A binder for this Pseudomonas DUF4214 domain-containing protein has to cover exposed tryptophans and other greasy side chains while accommodating the acidic groups around them. Burying the first is favorable, but burying the second without a polar partner is costly.

Target sequence: MSQPELKRFDIVSGQVQRVYEFDDGRWESDRIEPDESYTLSGTDVLHVERDDGWLETTVYRDLEGSGTFQEISTSYIRPDQWLPDASDQALARLYMAVFDRSPDEGGFRYWDQQMDQGMPFNDVAASFINSNEFSQTYGTLNTGGFVEQLYLNVLNRTADAEGQNWWVAQLENGVLSRQEVVTGFSESAEFAALSAHSVDGFLQLVGQPVVVDNGF

Starting nanobody: QVQLVESGGGLVQAGGSLRLSCAASGSTSRIRIMGWYRQAPGKQRELVAVITRSGRTKYADSVEGRSTISSDNAKNTVYLQLSSLKPEDTAVYYCNAEGVLSSNLDKPFDYWGQGTQVTVSS

Predicted complex (target, then binder):
């Protein structure tokens, strides 16, 4: 039975600057390799690394409030493949990306039924961003504000300028629609990993199957 | 790590039709937009048509009504059908693919094919 992996982080301005691992009775600096990243999701730390064609995503949580983080979940996703998810999981993620909340049961069952009857996922996303709830929650967002809000809802951080500029350009040039941007965020590997616990918890409440690779 | 291979160019008479193909290989699941651009000698590269992952299309004014862009997701291939070809359509046609890394939404990419020559004779 392996020991739990313990980590500590130096966080400056919302960025993980240094990673430490407890090994053999000592805290040692752990090198961040070019093929991995550490980012914040609220108070959790998200570790993403590429492992033999798979994207491995690990969530670390400070369970005791001590500054020492423990792994609470691990997920494996093929970043070069379309994520084969149940429509239920995608719908729950859409709620979280657009409204920054878990679904309500009534709304979830309604949209699940629409999708079961053949409504395209992007049309559900369009309905969400055109809803009264959206306008009452966020008001009228310009293109930049819309993209920024998705970064905040999905990744709990502000965008890198390079990413922000790319999404904004696609919207302003009329190449991507707003709903295509929303589903790009909600179905990202980053968000699938970050949202896994919330999605599982909600789907268990409504009796829906949950497809989650949880190594714990 | 996307490779784009164009085909279907060549010489065609004015008023004729041509179908261009662009096959994508490699890490294609990250592509959100594919399209065609063209560049005539001495002119700037210009948009011809784009198609999104969801099938939404956009056309340049100069080819609207005479072109159709479509995709075959099973083959990772995008097609451009041009009809009623004019000498002004003579150009090198380039396939383009754009997207953002699935593992980091901050890292955009774009890839270009080598281009295929289309020549429309009068």
């Amino acid at each position: 039975m392996s020991q739990p992996e313990l980590k500590r982080f130096d966080i400056v301005s919302g960025q993980v600057q240094r990673v430490y691992e407890f090994d053999d009775g000592r805290w040692e600096s752990d090198r961040i390799e070019p093929d991995e990243s550490y980012t914040l999701s609220g108070t959790d730390v998200l570790h993403v690394e590429r492992d033999d064609g798979w994207l491995e995503t690990t969530v670390y949580r400070d369970l005791e409030g001590s500054g020492t983080f423990q792994e609470i979940s691990t997920s494996y996703i093929r970043p070069d493949q379309w994520l084969p998810d149940a429509s239920d999981q995608a719908l729950a993620r859409l709620y979280m990306a657009v409204f920054d909340r878990s679904p309500d049961e009534g709304g979830f069952r309604y949209w699940d039924q629409q999708m079961d009857q053949g409504m395209p996922f992007n049309d559900v996303a369009a309905s969400f961003i055109n809803s009264n709830e959206f306008s009452q929650t966020y008001g009228t967002l310009n293109t930049g504000g819309f993209v920024e809000q998705l970064y905040l809802n999905v990744l709990n951080r502000t965008a890198d300028a390079e990413g922000q500029n790319w999404w904004v350009a696609q919207l302003e040039n009329g190449v991507l629609s707003r709903q295509e941007v929303v589903t790009g965020f909600s179905e990202s590997a980053e968000f699938a990993a970050l949202s896994a616990h919330s999605v599982d918890g909600f789907l268990q409440l409504v009796g829906q199957p949950v497809v989650v690779d949880n190594g714990f | 790590q996307v490779q784009l291979v164009e085909s279907g160019g060549g010489l065609v008479q004015a008023g004729g039709s041509l179908r261009l193909s662009c096959a994508a290989s490699g890490s294609t699941s990250r592509i959100r937009i594919m399209g065609w651009y063209r560049q005539a000698p001495g002119k700037q590269r210009e948009l011809v048509a784009v198609i999104t992952r969801s099938g939404r299309t956009k056309y340049a004014d100069s080819v609207e009504g005479r072109s159709t862009i479509s995709s075959d997701n099973a083959k990772n291939t995008v097609y451009l059908q041009l009809s009623s070809l004019k000498p002004e359509d003579t150009a090198v046609y380039y396939c383009n693919a754009e997207g953002v890394l699935s593992s980091n939404l901050d890292k955009p990419f774009d890839y270009w094919g080598q281009g295929t020559q289309v020549t429309v004779s009068s």

All structures and shifts in binding described here are computed, and none has been checked by experiment. Numbering runs sequentially along each chain, not by an antibody scheme. Every change is in the binder and is made to the best design so far.

## Round 1

What does V100->M/S103->R/N104->G do in CDR3? V100 rests on target W166 and W167, S103 meets target V48, and N104 grazes target R157 and E190.

The design ranks better, and all three changes carry forward. The binder shifts: M100 also reaches target G163, and G104's backbone hydrogen-bonds to target E190, which R103 brushes. Some contacts elsewhere disappear. Fuller coverage around the tryptophans may help, but no single change can be credited.

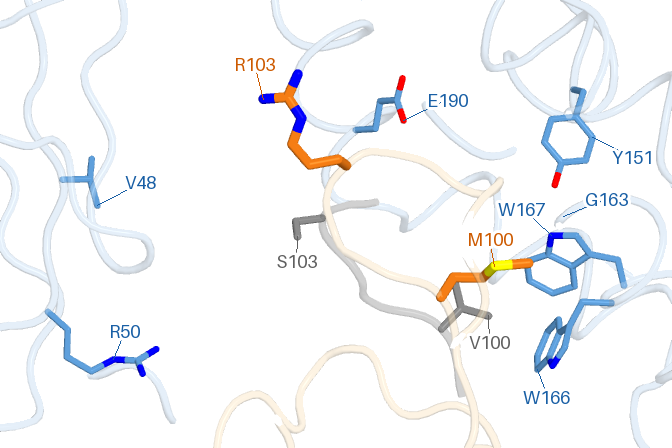
V100->M/S103->R near target W166, W167 and E190, with old side chains gray, new ones orange and target residues blue. Here and below, any dashes link polar atoms that lie close in one sampled model; some don't hold up in repeat predictions, and the text doesn't count them.

## Round 2

How does S29->F/R30->Y/K58->L fare? The two CDR1 residues have no lasting contact, while K58 in CDR2 hydrogen-bonds to the backbone of target N173.

It ranks far worse, with no reliable binding position. Leucine cannot make lysine's bond, but the contacts do not establish the cause.

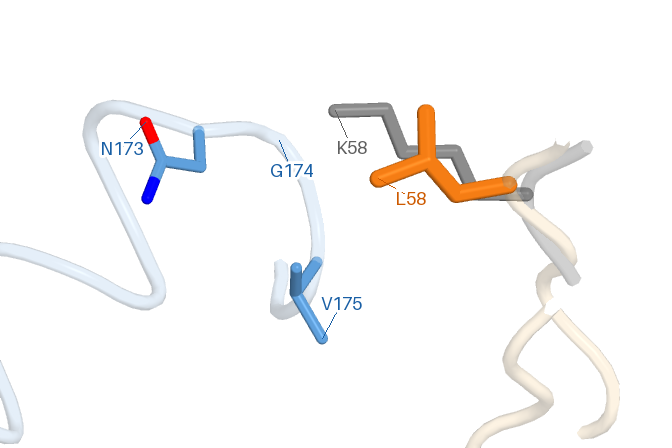
K58->L beside target N173, G174 and V175.

## Round 3

What follows from T52->I/R56->S/M100->Q? In CDR2, T52 hydrogen-bonds to target E180, and R56 forms a salt bridge with it while bonding to the target backbone at G174 and V175. M100 covers the target tryptophans.

The variant ranks far worse and cannot be placed with confidence. Isoleucine has no hydroxyl and serine no charge, so E180 probably loses partners, while glutamine makes a more polar cover.

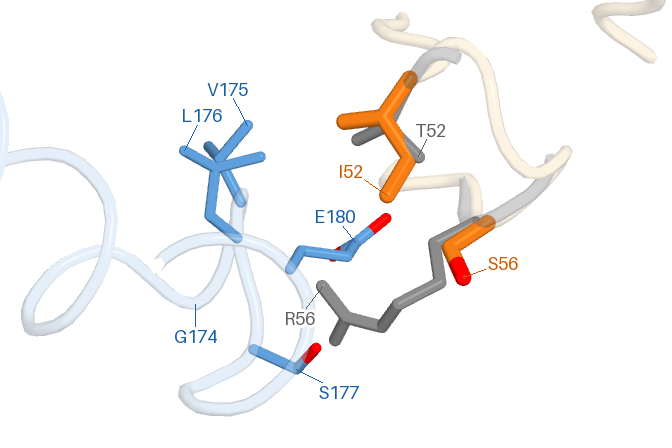
T52->I/R56->S laid onto the earlier pose, near target G174, V175 and E180.

## Round 4

What about R32->D/E98->V/G99->L? R32 in CDR1 lies against target W166, W167 and G184. In CDR3, E98 hydrogen-bonds to target W166 and G99 skims it.

This ranks far worse, leaving the pose uncertain. Valine cannot accept the tryptophan's hydrogen bond, aspartate offers little packing surface, and leucine may crowd the loop. Any of these could contribute.

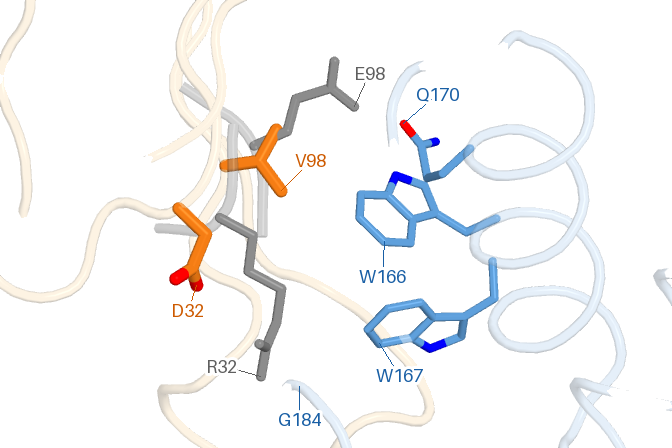
R32->D/E98->V around target W166, W167 and G184.

## Round 5

How does the site respond to P108->Y? This CDR3 proline sits against target E162 and W166.

The ranking is far worse, and no dependable pose emerges. Proline's compact ring may both fit here and hold the loop in shape.

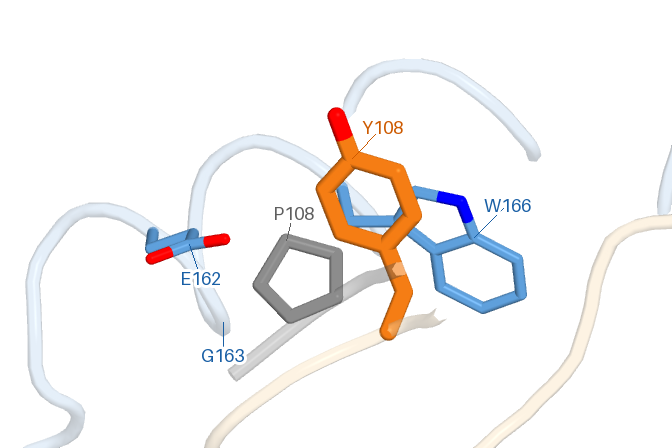
P108->Y beside target E162, G163 and W166.

## Round 6

What happens with G99->A/G104->K/P108->G? G99 grazes target W166, G104's backbone bonds to target E190, and P108 meets target E162 and W166.

The design ranks far worse, its placement unresolved. Losing proline again is a plausible cause, though either glycine may also permit a bend the loop needs.

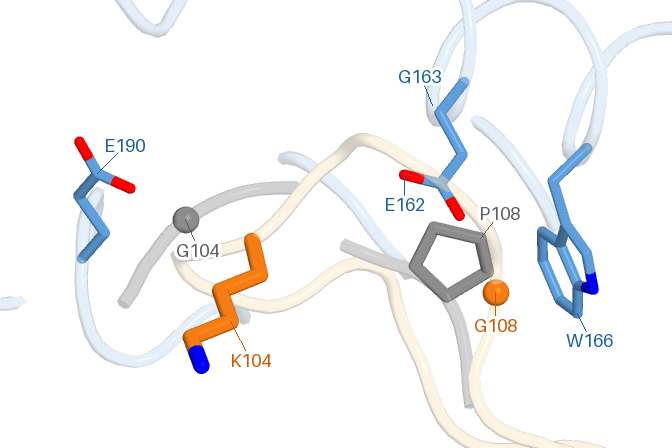
G104->K/P108->G laid onto the earlier pose, near target E162, W166 and E190.

## Round 7

What does R30->Y do alone? R30 has no steady partner on the target.

The design ranks about the same, so the change is not kept. Y30 finds no partner either, and binder D106 loses a bond to the backbone of target D160. This change alone does not account for round 2.

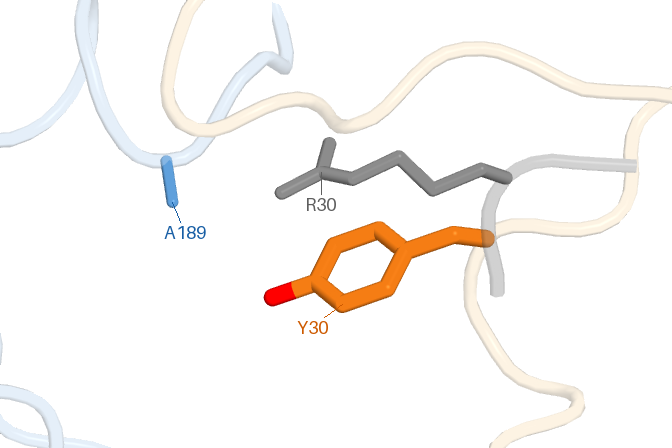
R30->Y with target A189.

## Round 8

And R30->Y/R32->Y/K58->L together? R30 is free of lasting contacts, R32 lies on target W166 and W167 and bonds to the backbone of target G184, and K58 bonds to target N173.

This ranks better and becomes the best design so far. Y32 keeps the packing without the hydrogen bond, Y30 meets target A189, and L58 brushes target G174. An aromatic ring plausibly suits the tryptophans. Since Y30 alone was neutral, the gain probably involves Y32 or L58.

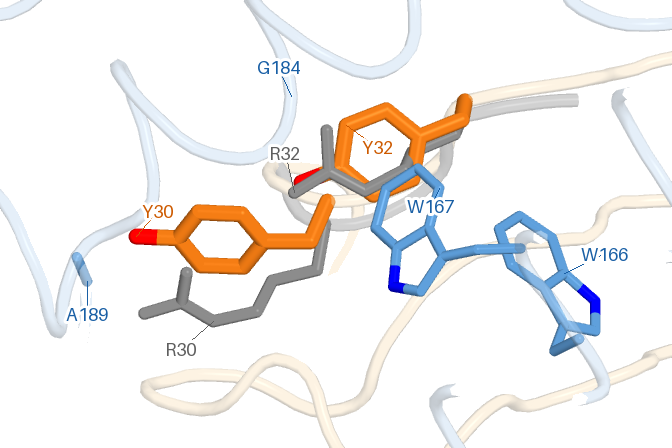
R32->Y/R30->Y near target W166, W167, G184 and A189.

## Round 9

Where does E98->L/R103->E/D106->Y lead? E98 bonds to target W166, R103 pairs backbones with target E190, and D106 forms a salt bridge with target R157.

It ranks far worse, without a trustworthy pose. The changes remove the groups that bond to W166 and R157 and put an acid near E190, all likely liabilities.

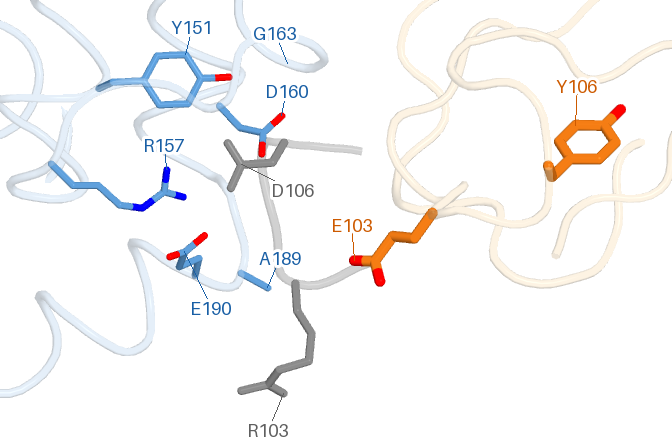
D106->Y/R103->E laid onto the earlier pose, near target R157, D160 and E190.

## Round 10

How does P108->H compare? The proline still contacts target E162 and W166.

Histidine ranks far worse, even though it hydrogen-bonds to E162 and stays against W166. Binder R103 loses its backbone bond to target E190. As with tyrosine, the cost may lie in loop shape, which a new hydrogen bond need not repay.

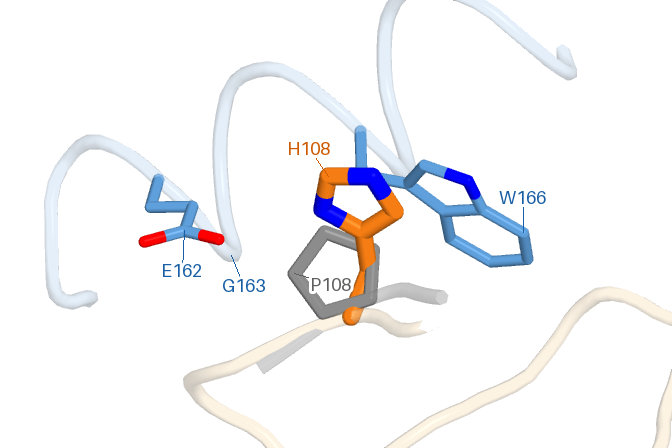
P108->H beside target E162 and W166.

## Round 11

What is the effect of L58->G? L58 makes only glancing contact with target G174.

The variant ranks far worse and has no convincing pose. So slight a contact does not explain this; glycine may loosen the binder's own structure beside CDR2.

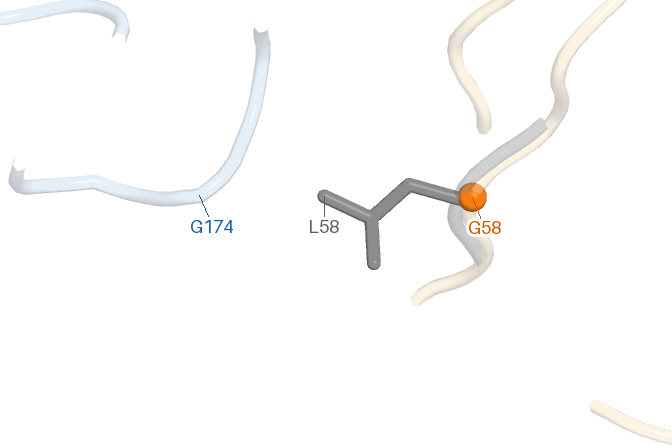
L58->G laid onto the earlier pose, near target G174.

## Round 12

What comes of V50->L? This residue at the base of CDR2 just reaches target V175.

Leucine ranks better and is kept. It settles against V175, although binder R103 loses its backbone bond to target E190. The longer side chain probably closes a small hydrophobic gap.

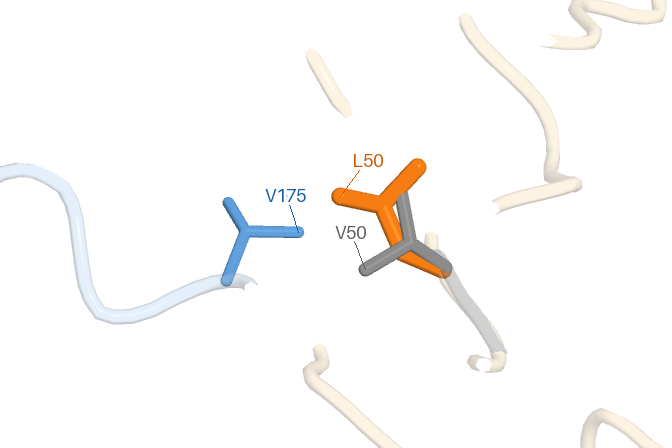
V50->L beside target V175, with the old binder laid onto the new pose.

## Round 13

How does R56->N/L58->F/S102->G turn out? R56 links target E180 to the target backbone at G174 and V175, L58 brushes that same loop, and S102 in CDR3 grazes target R50, P79 and A189.

The design ranks worse, and the pose shifts. N56 hydrogen-bonds to E180 but loses the salt bridge and backbone bonds, while F58 and G102 make no lasting contact. Arginine's reach and charge are probably missed.

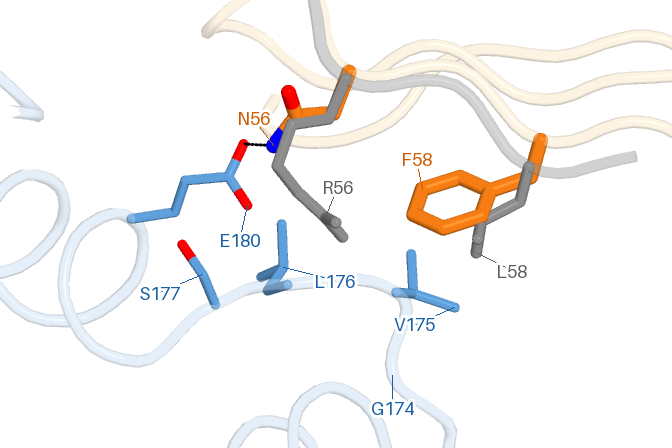
R56->N/L58->F near target G174, V175 and E180.

## Round 14

What does T52->Y/S54->Q/L105->I bring? T52 and S54 hydrogen-bond to target E180. L105 in CDR3 nestles among target Y151, L155, W167, F185 and S188, its backbone bonding to Y151 and W167.

It ranks far worse, and its position becomes uncertain. Larger residues may not fit around E180, and isoleucine's branching near the backbone may not suit the pocket.

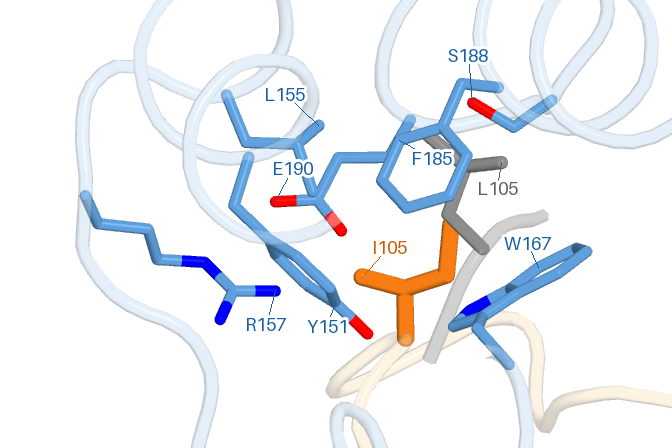
L105->I among target Y151, L155, W167 and F185.

## Round 15

What of L58->S/K107->R/P108->Q? L58 skims target G174 and V175, K107 skims target D160 and E162, and P108 lies against target E162 and W166.

The result ranks far worse, with no credible pose. It echoes the earlier losses on shrinking L58 or replacing P108, though the effects cannot be separated here.

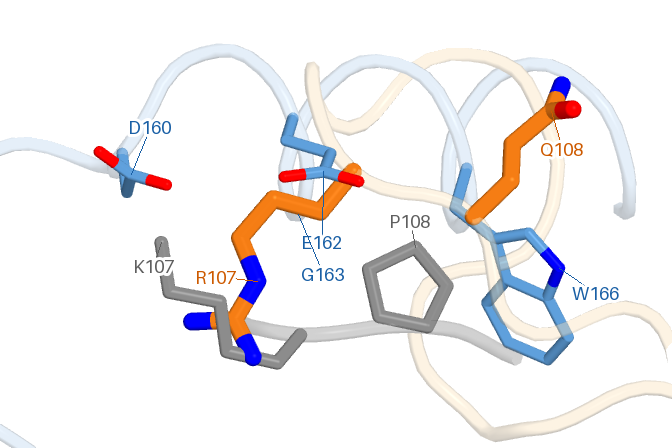
P108->Q/K107->R laid onto the earlier pose, near target D160, E162 and W166.

## Round 16

What does S29->F do alone? S29 has no lasting target contact.

It ranks about the same and is not kept, and F29 also stays clear of the target. Every change from round 2 has now been tolerated in another setting, so that loss may depend on the surrounding sequence.

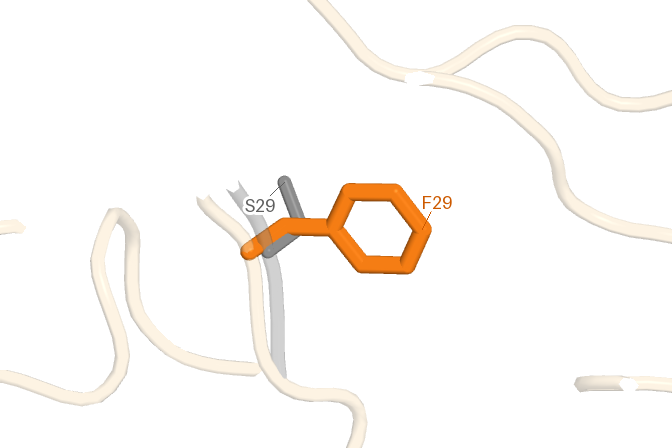
S29->F, with no target residue close enough to draw.

## Round 17

How does Y32->N/R53->N/R103->D fare? Y32 covers target W166, W167 and G184, R53 in CDR2 leans on target W82, and R103 bonds to the target backbone at Q81 and A189.

This ranks far worse. N32 keeps the tryptophans but loses G184, N53 leaves W82, and D103 loses its bonds and grazes target E190. Reduced coverage and charge repulsion are likely contributors.

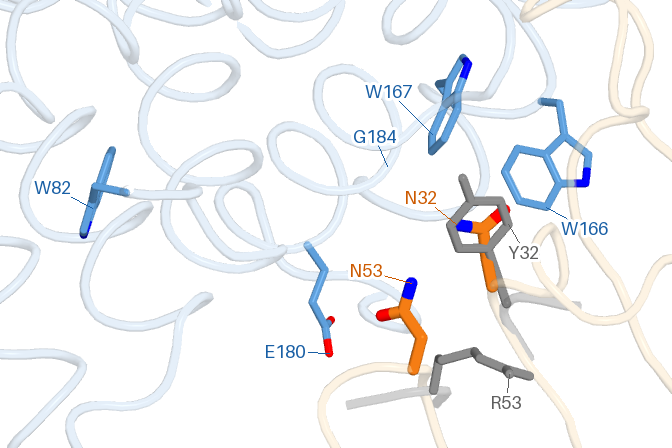
Y32->N/R53->N near target W82, W166, W167 and G184.

## The resulting design

The best design overall comes from round 12 and carries R30->Y/R32->Y/V50->L/K58->L/V100->M/S103->R/N104->G. It ranks far better than the start, and its interface is predicted with confidence.

Final nanobody: QVQLVESGGGLVQAGGSLRLSCAASGSTSYIYIMGWYRQAPGKQRELVALITRSGRTLYADSVEGRSTISSDNAKNTVYLQLSSLKPEDTAVYYCNAEGMLSRGLDKPFDYWGQGTQVTVSS

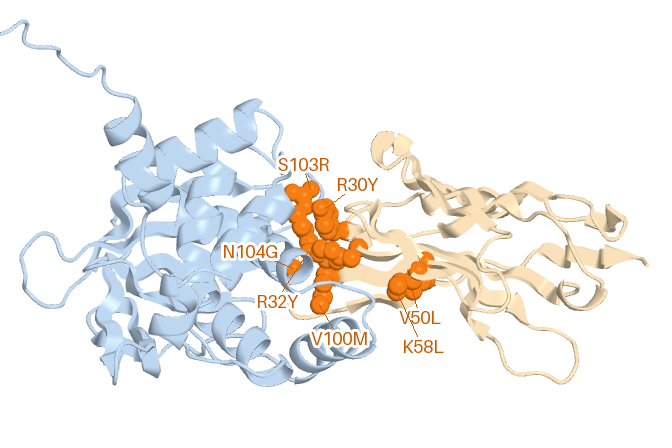
The final complex, with the target pale blue, the binder pale orange and side chains that differ from the start as orange spheres.

## What this target wants

The predictions favor broad, largely nonpolar cover for target W166 and W167, supplied by binder Y32, I33, M100 and P108. They also favor leucine at binder position 50 against target V175, and retain L105 in the pocket by target Y151 and F185.

Polar partners complete the modelled interface: small hydroxyls at binder 52 and 54 and arginine at 56 for target E180, glutamate at 98 for target W166, and aspartate at 106 for target R157. These, like L105, were only changed in groups, so their individual importance is inferred.

The predictions most clearly disfavor replacing binder P108 or cutting L58 back to glycine. More tentatively, they argue against an acid at binder 103, near target E190, and against stripping E180 of its partners. Aromatics added singly at binder 29 or 30 bring no predicted gain.